The target is a DUF3310 domain-containing protein from Jeotgalibaca porci, possibly represented here by a single domain. Its binding site is largely helical and mixes charged side chains with tyrosines and a few aliphatic residues. The binder is a 124-residue nanobody (VHH). All structures and effects on binding are a prediction model's presumably reasonable guesses, not measurements.

Target sequence: MALVENDMINQPLHYVGEQGLEVEVVLQNFIPRYEDPYVGHRIASAIEYLLRSPLKNGQQDIEKARKNLDQALVYMEAIE

Starting nanobody: DVQLVESGGGLVQPGGSLRLSCAYSGSTYIIEDIDWYRQAPGKERELVAGITLIGPGYADSTNYADSVKGRFTISRDSAKNTVYLQMNSLKPEDTAVYYCNADVFSSFRLSDYWGQGTQVTVSS

The two are predicted to dock like this:
């Protein structure tokens, strides 16, 4: 079905791997291991940018992932 | 649900300037980045500049494609829910439809929204 005008709905391929594994489910199982929710959020976003990279923005999505990791580190240093 | 509306495109002479606006609305609290892309006729869409909207308490983080670095500046007016792209020293190769895009993260899902685009033409 054509979902050209609503990208929020039409991005299933970025989130489902070759074996049907959904990124959302994986993240829900691992991200709660981070005690700080902000750090967890930054890590989750970084992972999804990395997985999206081959199908969308290539190197620039890697840079977005890096930015999220940098923010996670800044915050981790502030709360130590 | 996020909506994006671009404006400010037009015809300009080489060496001229334009400022594009991207007004964002809807569930704006889930927006992480606003990026400008462009697509010239017969070419693939390319990222031009981006700005982070995440995290109160530190300055916005910006990034630029090498081809526009030093000539384009991205900025944000959070009171108006608008991101700007100031384009200086425009060249014919900057001719393209410019789109803004919002990366959003909610419920462990990263997705994006696109504006409709605004045409920029740099010609004598």
């Amino acid at each position: 079905m054509a979902l050209v005008e609503n990208d929020m709905i039409n991005q299933p391929l970025h989130y489902v791997g070759e074996q049907g594994l959904e990124v959302e489910v994986v993240l829900q199982n691992f991200i709660p291991r981070y005690e700080d929710p902000y750090v967890g959020h930054r890590i989750a976003s970084a992972i999804e940018y990395l997985l999206r990279s081959p199908l969308k923005n290539g190197q620039q999505d890697i840079e977005k992932a890096r930015k999220n990791l940098d923010q996670a580190l800044v915050y981790m240093e502030a709360i130590e | 649900d996020v909506q994006l509306v671009e404006s400010g495109g037009g015809l300009v002479q080489p060496g001229g300037s334009l400022r594009l606006s991207c007004a964002y609305s809807g569930s704006t609290y889930i927006i992480e980045d606003i990026d400008w892309y462009r697509q010239a006729p017969g070419k693939e869409r390319e990222l031009v500049a981006g700005i982070t909207l995440i995290g109160p308490g530190y300055a916005d983080s910006t990034n630029y494609a090498d081809s526009v670095k030093g000539r384009f500046t991205i900025s944000r007016d959070s009171a108006k829910n608008t991101v700007y792209l100031q384009m200086n020293s425009l060249k014919p190769e900057d001719t393209a439809v410019y789109y803004c895009n919002a990366d959003v993260f909610s419920s462990f899902r990263l997705s994006d929204y696109w504006g409709q685009g605004t045409q920029v033409t740099v010609s004598s």

Numbering is sequential along each chain and follows no antibody scheme. Each step makes replacements in the parent, the best nanobody so far, and they are carried forward only if predicted binding improves.

## Step 1: D35G+L110F

D35G+L110F is expected to bind about as well as the parent. Glycine in CDR1 gives up the salt bridge to target K64. In CDR3, F110 keeps leucine's packing against target E48 and Y49 and adds S45, but loses the backbone hydrogen bonds to Y15 and E48. The pose shifts, and new contacts, including a salt bridge from binder D33 to target R52, may compensate.

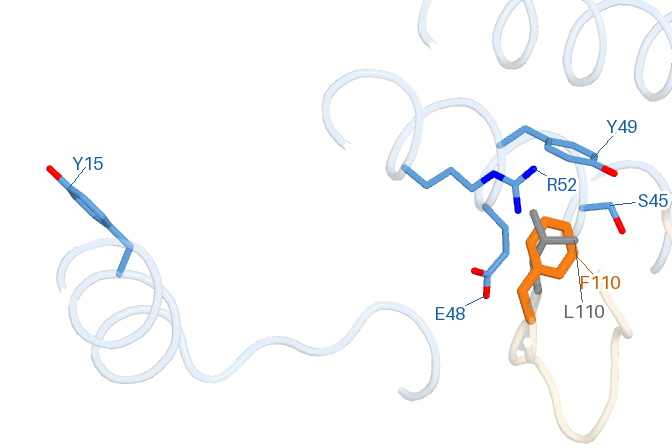
L110F beside target Y15, S45, E48 and Y49, with the old side chain gray, the new one orange and target residues blue. These views use one predicted model apiece and draw its polar contacts as dashes; the description keeps to bonds found in a majority of the models.

## Step 2: L110D+S111L

With L110D+S111L, the nanobody is expected to be a weaker binder. The variant cannot be placed reliably on the target. In the parent's CDR3, S111 only grazes target Q11 and Y15, while L110 rests against target E48 and Y49, so aspartate may both sacrifice packing and repel E48.

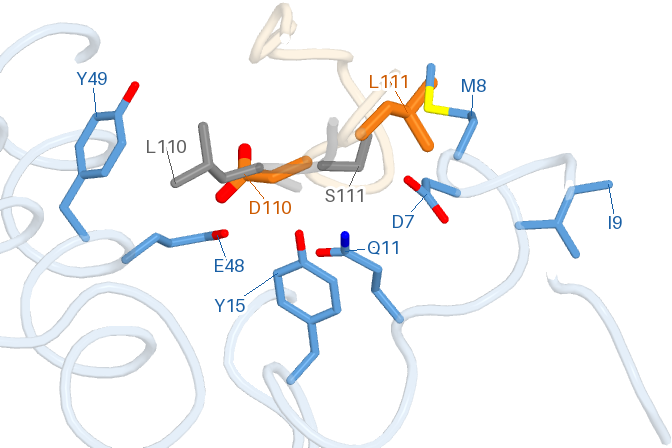
L110D+S111L laid onto the parent's pose, near target Q11, Y15, E48 and Y49.

## Step 3: V104F+D112V

The CDR3 pair V104F+D112V leaves predicted binding essentially unchanged. Neither residue at binder position 104 engages the target consistently. In a shifted pose, V112 trades aspartate's hydrogen bond to target Q11 and salt bridge to K56 for nonpolar contact with L13, apparently an even exchange.

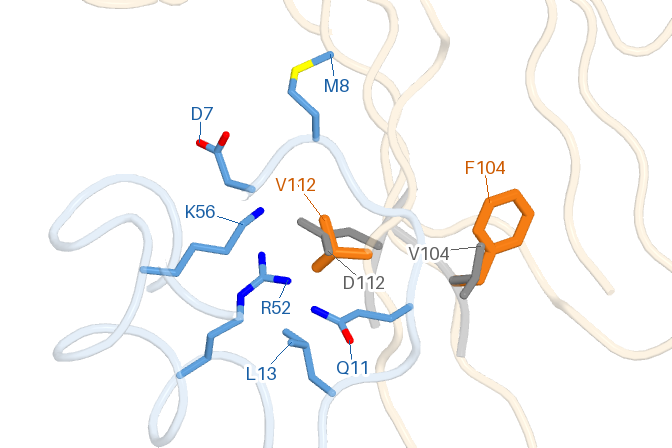
V104F+D112V, with target Q11, L13, R52 and K56.

## Step 4: I54D+R109Y

I54D+R109Y is expected to be a comparable binder. In CDR2, aspartate replaces isoleucine's packing against target R42 with salt bridges to R42 and K67, while CDR3 position 109 stays marginal. As the pose moves, the bridges from binder E32 to target R42 and binder D103 to target K64 disappear, perhaps cancelling the gains.

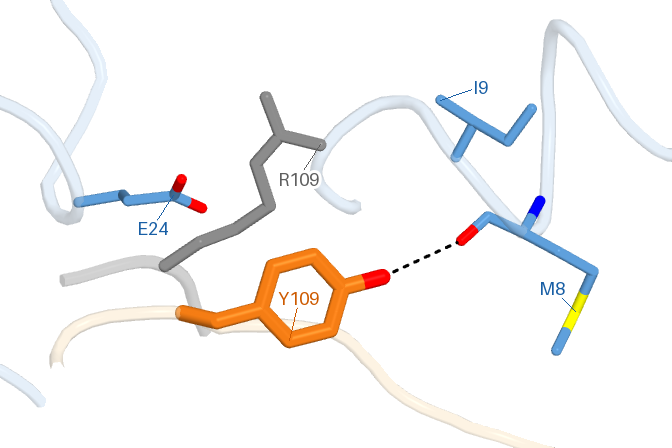
R109Y near target M8, I9 and E24, with the old binder laid onto the new pose.

## Step 5: D35E

No real change in binding is expected from D35E. The longer CDR1 side chain preserves the salt bridge to target K64 and also lies against that lysine in an adjusted pose. Lysine's flexibility probably accommodates either acid.

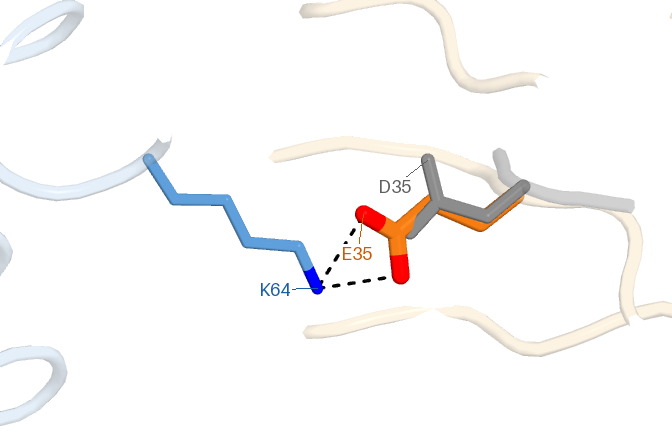
D35E beside target K64.

## Step 6: D33S

D33S is expected to be a stronger binder and becomes the parent. The CDR1 aspartate only skims target Y49, K64 and K67, whereas serine hydrogen-bonds to K64. The pose shifts, adding hydrogen bonds from binder E32 to target Y49 and binder D35 to target Q60. A small neutral hydroxyl may fit better where the binder already supplies several acids.

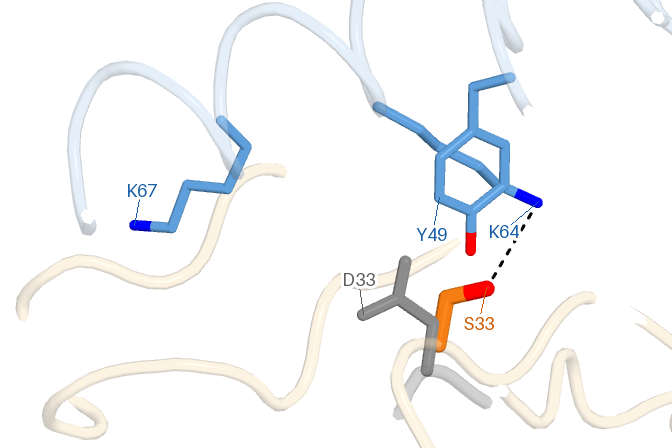
D33S with target Y49, K64 and K67.

## Step 7: E32D+S33V

The CDR1 replacements E32D+S33V are expected to give a weaker binder, and no dependable pose emerges. The parent's E32 hydrogen-bonds to target H41, S45, Y49 and N68 and pairs with R42. Aspartate may reach this network less easily, and valine lacks the hydroxyl that bonds to target K64. Either could be responsible.

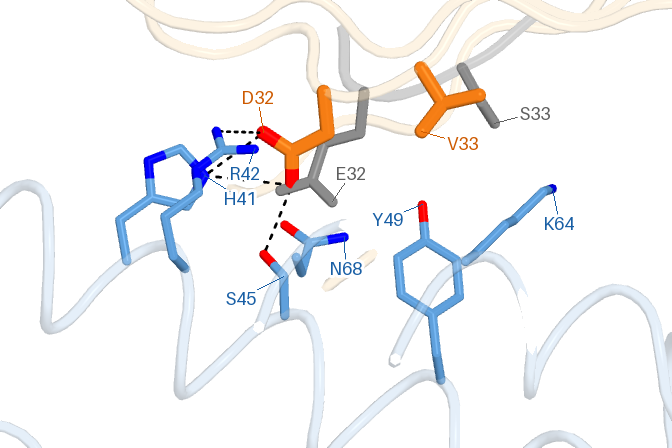
E32D+S33V among target H41, R42, S45, Y49, K64 and N68.

## Step 8: I54Q+D103Y

I54Q+D103Y is expected to be a much weaker binder, with its placement unresolved. In the parent, I54 nestles against target R42, K67, N68 and Q71, while D103 in CDR3 hydrogen-bonds to target Y49 and forms salt bridges with R52 and K64. A bulky, neutral tyrosine cannot supply those bridges, a plausible cause, though glutamine may also pack less well.

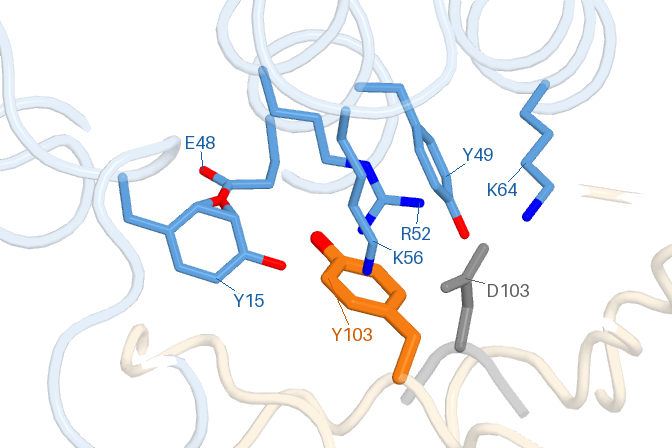
D103Y with target Y49, R52, K56 and K64.

## Step 9: I54W+F108W

With I54W+F108W, the design is expected to be a stronger binder, and both replacements are kept. W54 retains isoleucine's packing partners and adds a backbone hydrogen bond to target Y38. In CDR3, W108 covers target E24, L27, Q28 and I31, as phenylalanine does, and extends to P32. The larger rings probably bury more surface, but their contributions cannot be separated.

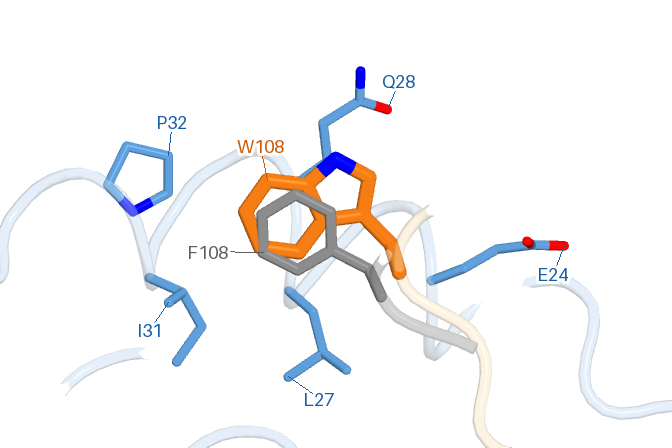
F108W against target E24, L27, Q28, I31 and P32.

## Step 10: W54I+F105G

W54I+F105G is expected to yield a far weaker binder, for which no trustworthy pose is found. Isoleucine at binder position 54 is tolerated in earlier parents, so suspicion falls mainly on F105G. It removes a CDR3 ring seated against target H41 and A44 and may also loosen the loop.

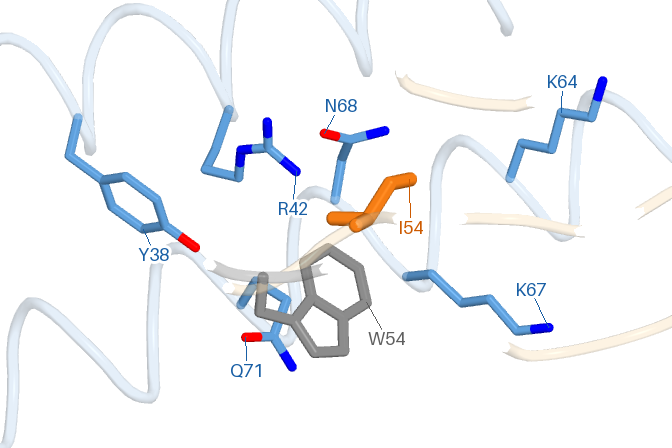
W54I with target Y38, R42, K67, N68 and Q71.

## Step 11: D103L

D103L is expected to be a weaker binder. Leucine still contacts target Y49 but forfeits the hydrogen bond to it and the salt bridges to R52 and K64. Binder S33 also loses its bond to target K64. This basic part of the site appears to need an acid, with packing alone a poor substitute.

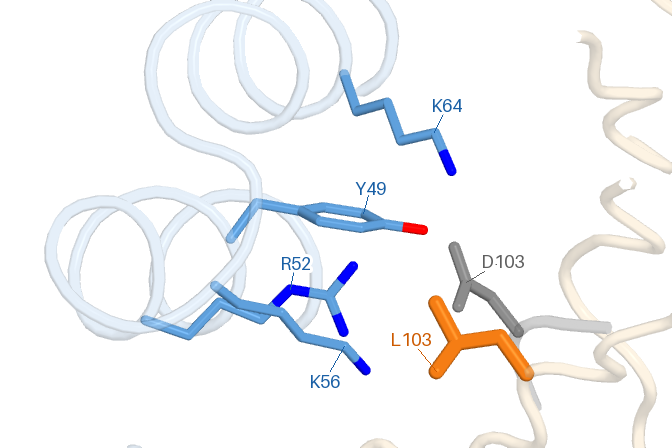
D103L beside target Y49, R52, K56 and K64.

## Step 12: I30S+D35E

The CDR1 pair I30S+D35E is expected to make a stronger binder, which becomes the parent. Serine gives up isoleucine's contact with target H41, E35 maintains the salt bridge to target K64, and binder F105 gains contact with target E48. These small differences do not readily explain the gain. D35E alone is neutral in step 5, hinting at I30S or the combination, although the parent differs.

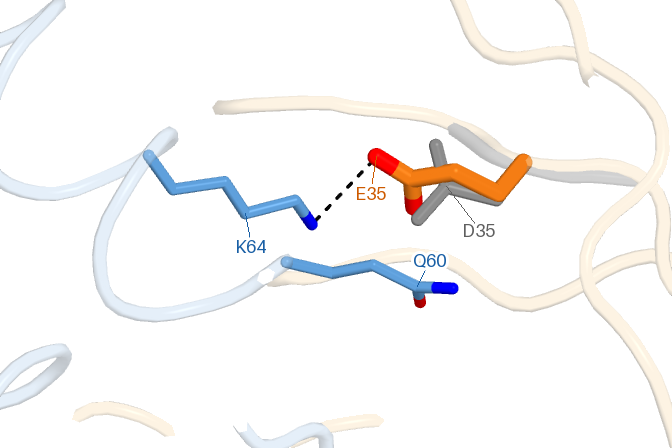
D35E with target Q60 and K64.

## Step 13: L53F

L53F is expected to be neither a stronger nor a weaker binder. The CDR2 leucine has no persistent target contact and phenylalanine merely brushes target R42, so the position seems peripheral.

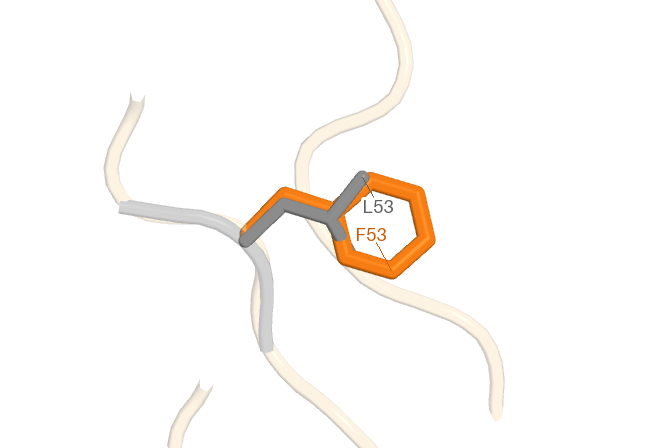
L53F, with no target residue close enough to be drawn.

## Step 14: W108G

The replacement W108G is expected to produce a weaker binder. Tryptophan's packing across target E24, L27, Q28 and I31 gives way to glancing contacts. A large ring evidently helps on this partly hydrophobic patch, though the comparison does not rank tryptophan against phenylalanine.

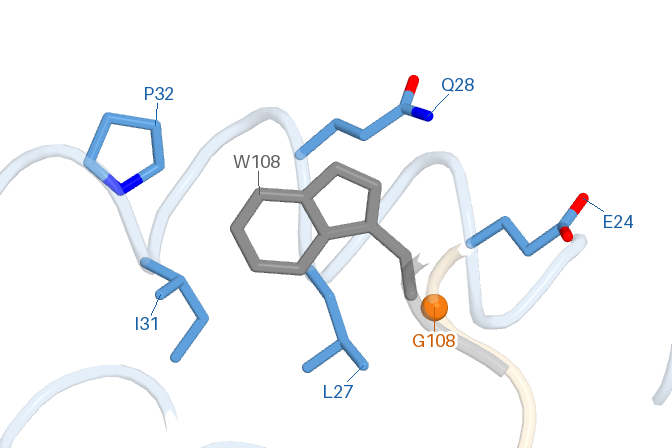
W108G with target E24, L27, Q28, I31 and P32.

## Step 15: S33H

S33H is expected to be a weaker binder. Histidine leans against target K64 without reproducing serine's hydrogen bond, and a new backbone bond from binder L110 to target Y15 does not make up the difference. The ring may be too bulky to align with the lysine.

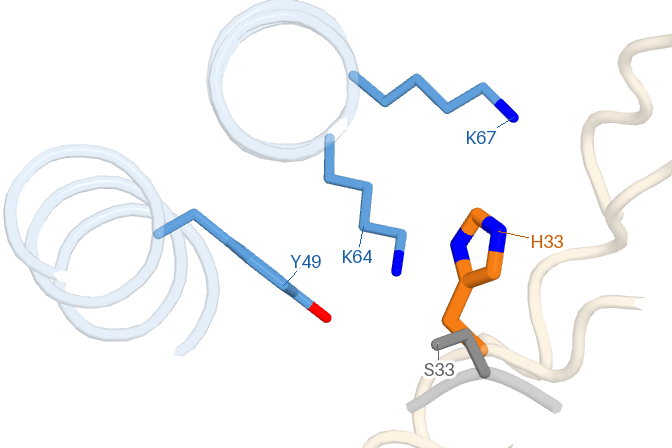
S33H near target Y49, K64 and K67.

## Step 16: E32R+E35D

From E32R+E35D, a much weaker binder is expected. In a shifted pose, R32 keeps the hydrogen bond to target S45 and pairs with E48, but loses glutamate's links to H41 and R42 and approaches the like-charged R52. Binder S33 and D103 also lose their bonds to target K64. Since D35 retains its salt bridge, the charge reversal is the likelier cause.

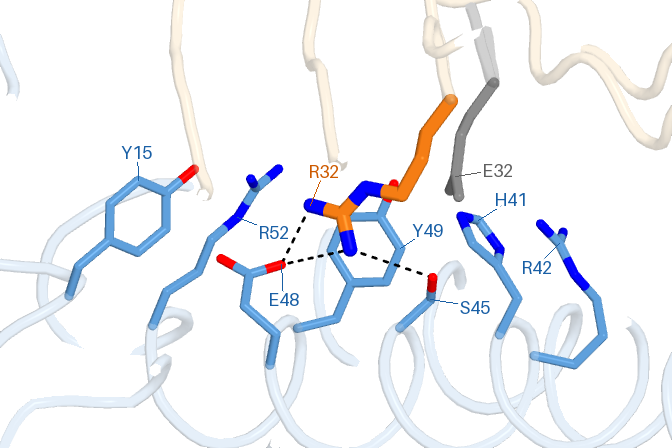
E32R among target H41, R42, S45, E48 and R52.

## Step 17: E32W+F105I

E32W+F105I is expected to be a far weaker binder, and its position on the target is uncertain. Tryptophan cannot reproduce glutamate's charged, polar network with target H41, R42 and S45. Isoleucine offers less surface than phenylalanine to target H41, A44 and E48. Both losses may contribute.

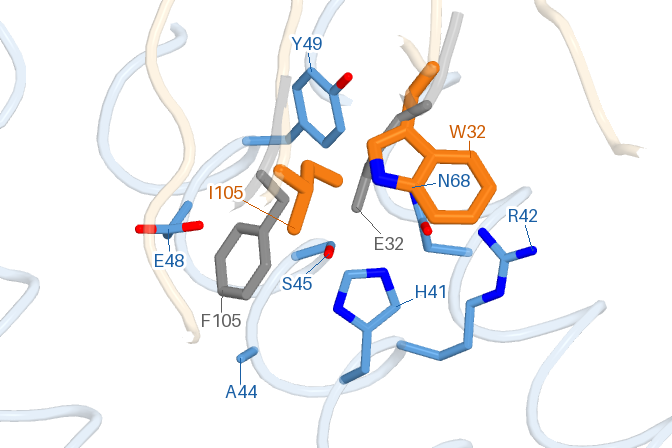
E32W+F105I with target H41, R42, A44, S45 and E48.

## Step 18: E32D+R109K

With E32D+R109K, the nanobody is expected to be a weaker binder. D32 keeps glutamate's partners, but K109 loses arginine's packing against target Y15 and E24 and its salt bridge to E24. The bond from binder S33 to target K64 also disappears. Both charges are conserved, suggesting that reach or shape matters at one or both positions.

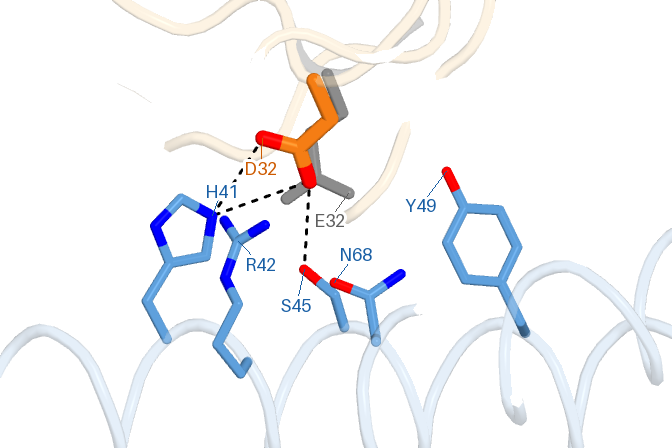
E32D beside target H41, R42 and S45.

## Step 19: S33N+R109K

S33N+R109K is expected to bind much like the parent, which is retained. Asparagine hydrogen-bonds to target Y49 instead of K64, and Y49 exchanges its bond to binder D103 for one to binder E32. K109 loses arginine's packing but here holds the salt bridge to target E24. This tolerance of lysine points tentatively to E32D as the liability in step 18.

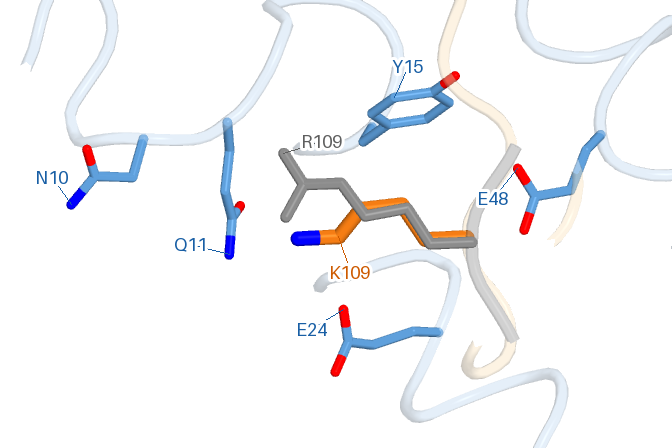
R109K with target Y15, E24 and E48.

## Final design

The best design carries I30S+D33S+D35E+I54W+F108W and is expected to be a much stronger binder than the starting nanobody. Its interface is predicted with moderate confidence.

Final nanobody: DVQLVESGGGLVQPGGSLRLSCAYSGSTYSIESIEWYRQAPGKERELVAGITLWGPGYADSTNYADSVKGRFTISRDSAKNTVYLQMNSLKPEDTAVYYCNADVFSSWRLSDYWGQGTQVTVSS

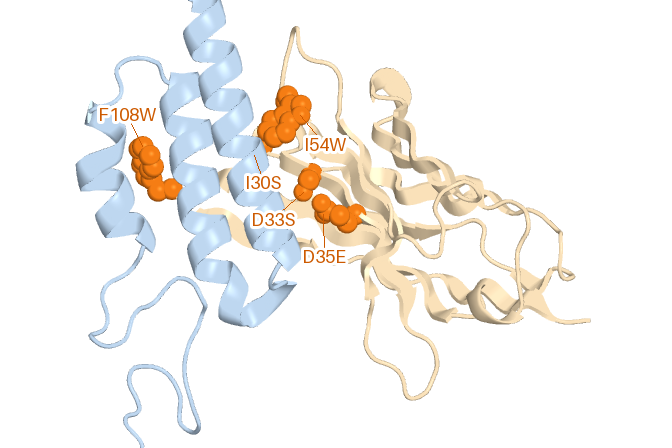
The whole final complex, with the target pale blue, the binder pale orange and side chains that differ from the start as orange spheres.

The predictions favor acids facing the target's basic residues. Binder position 32 suits glutamate, which engages target H41, R42 and S45, and position 103 suits aspartate, which engages target Y49, R52 and K64. Position 33 prefers a small, neutral, polar residue such as serine. Either acid at position 35 reaches target K64, although that bridge appears less essential.

Around this polar center, the predictions favor large aromatic or nonpolar binder residues: W54 against target R42, K67, N68 and Q71, F105 against target H41 and A44, W108 over target L27 and I31, and L110 against target E48 and Y49. Of these, only position 108 is tested alone. Binder positions 53, 104, 109 and 112 appear more permissive.

The predictions disfavor leucine at binder position 103, histidine at 33 and glycine at 108. Paired replacements also argue against shortening, enlarging or reversing the charge of E32, removing the ring of F105, or placing an acid at position 110 beside target E48.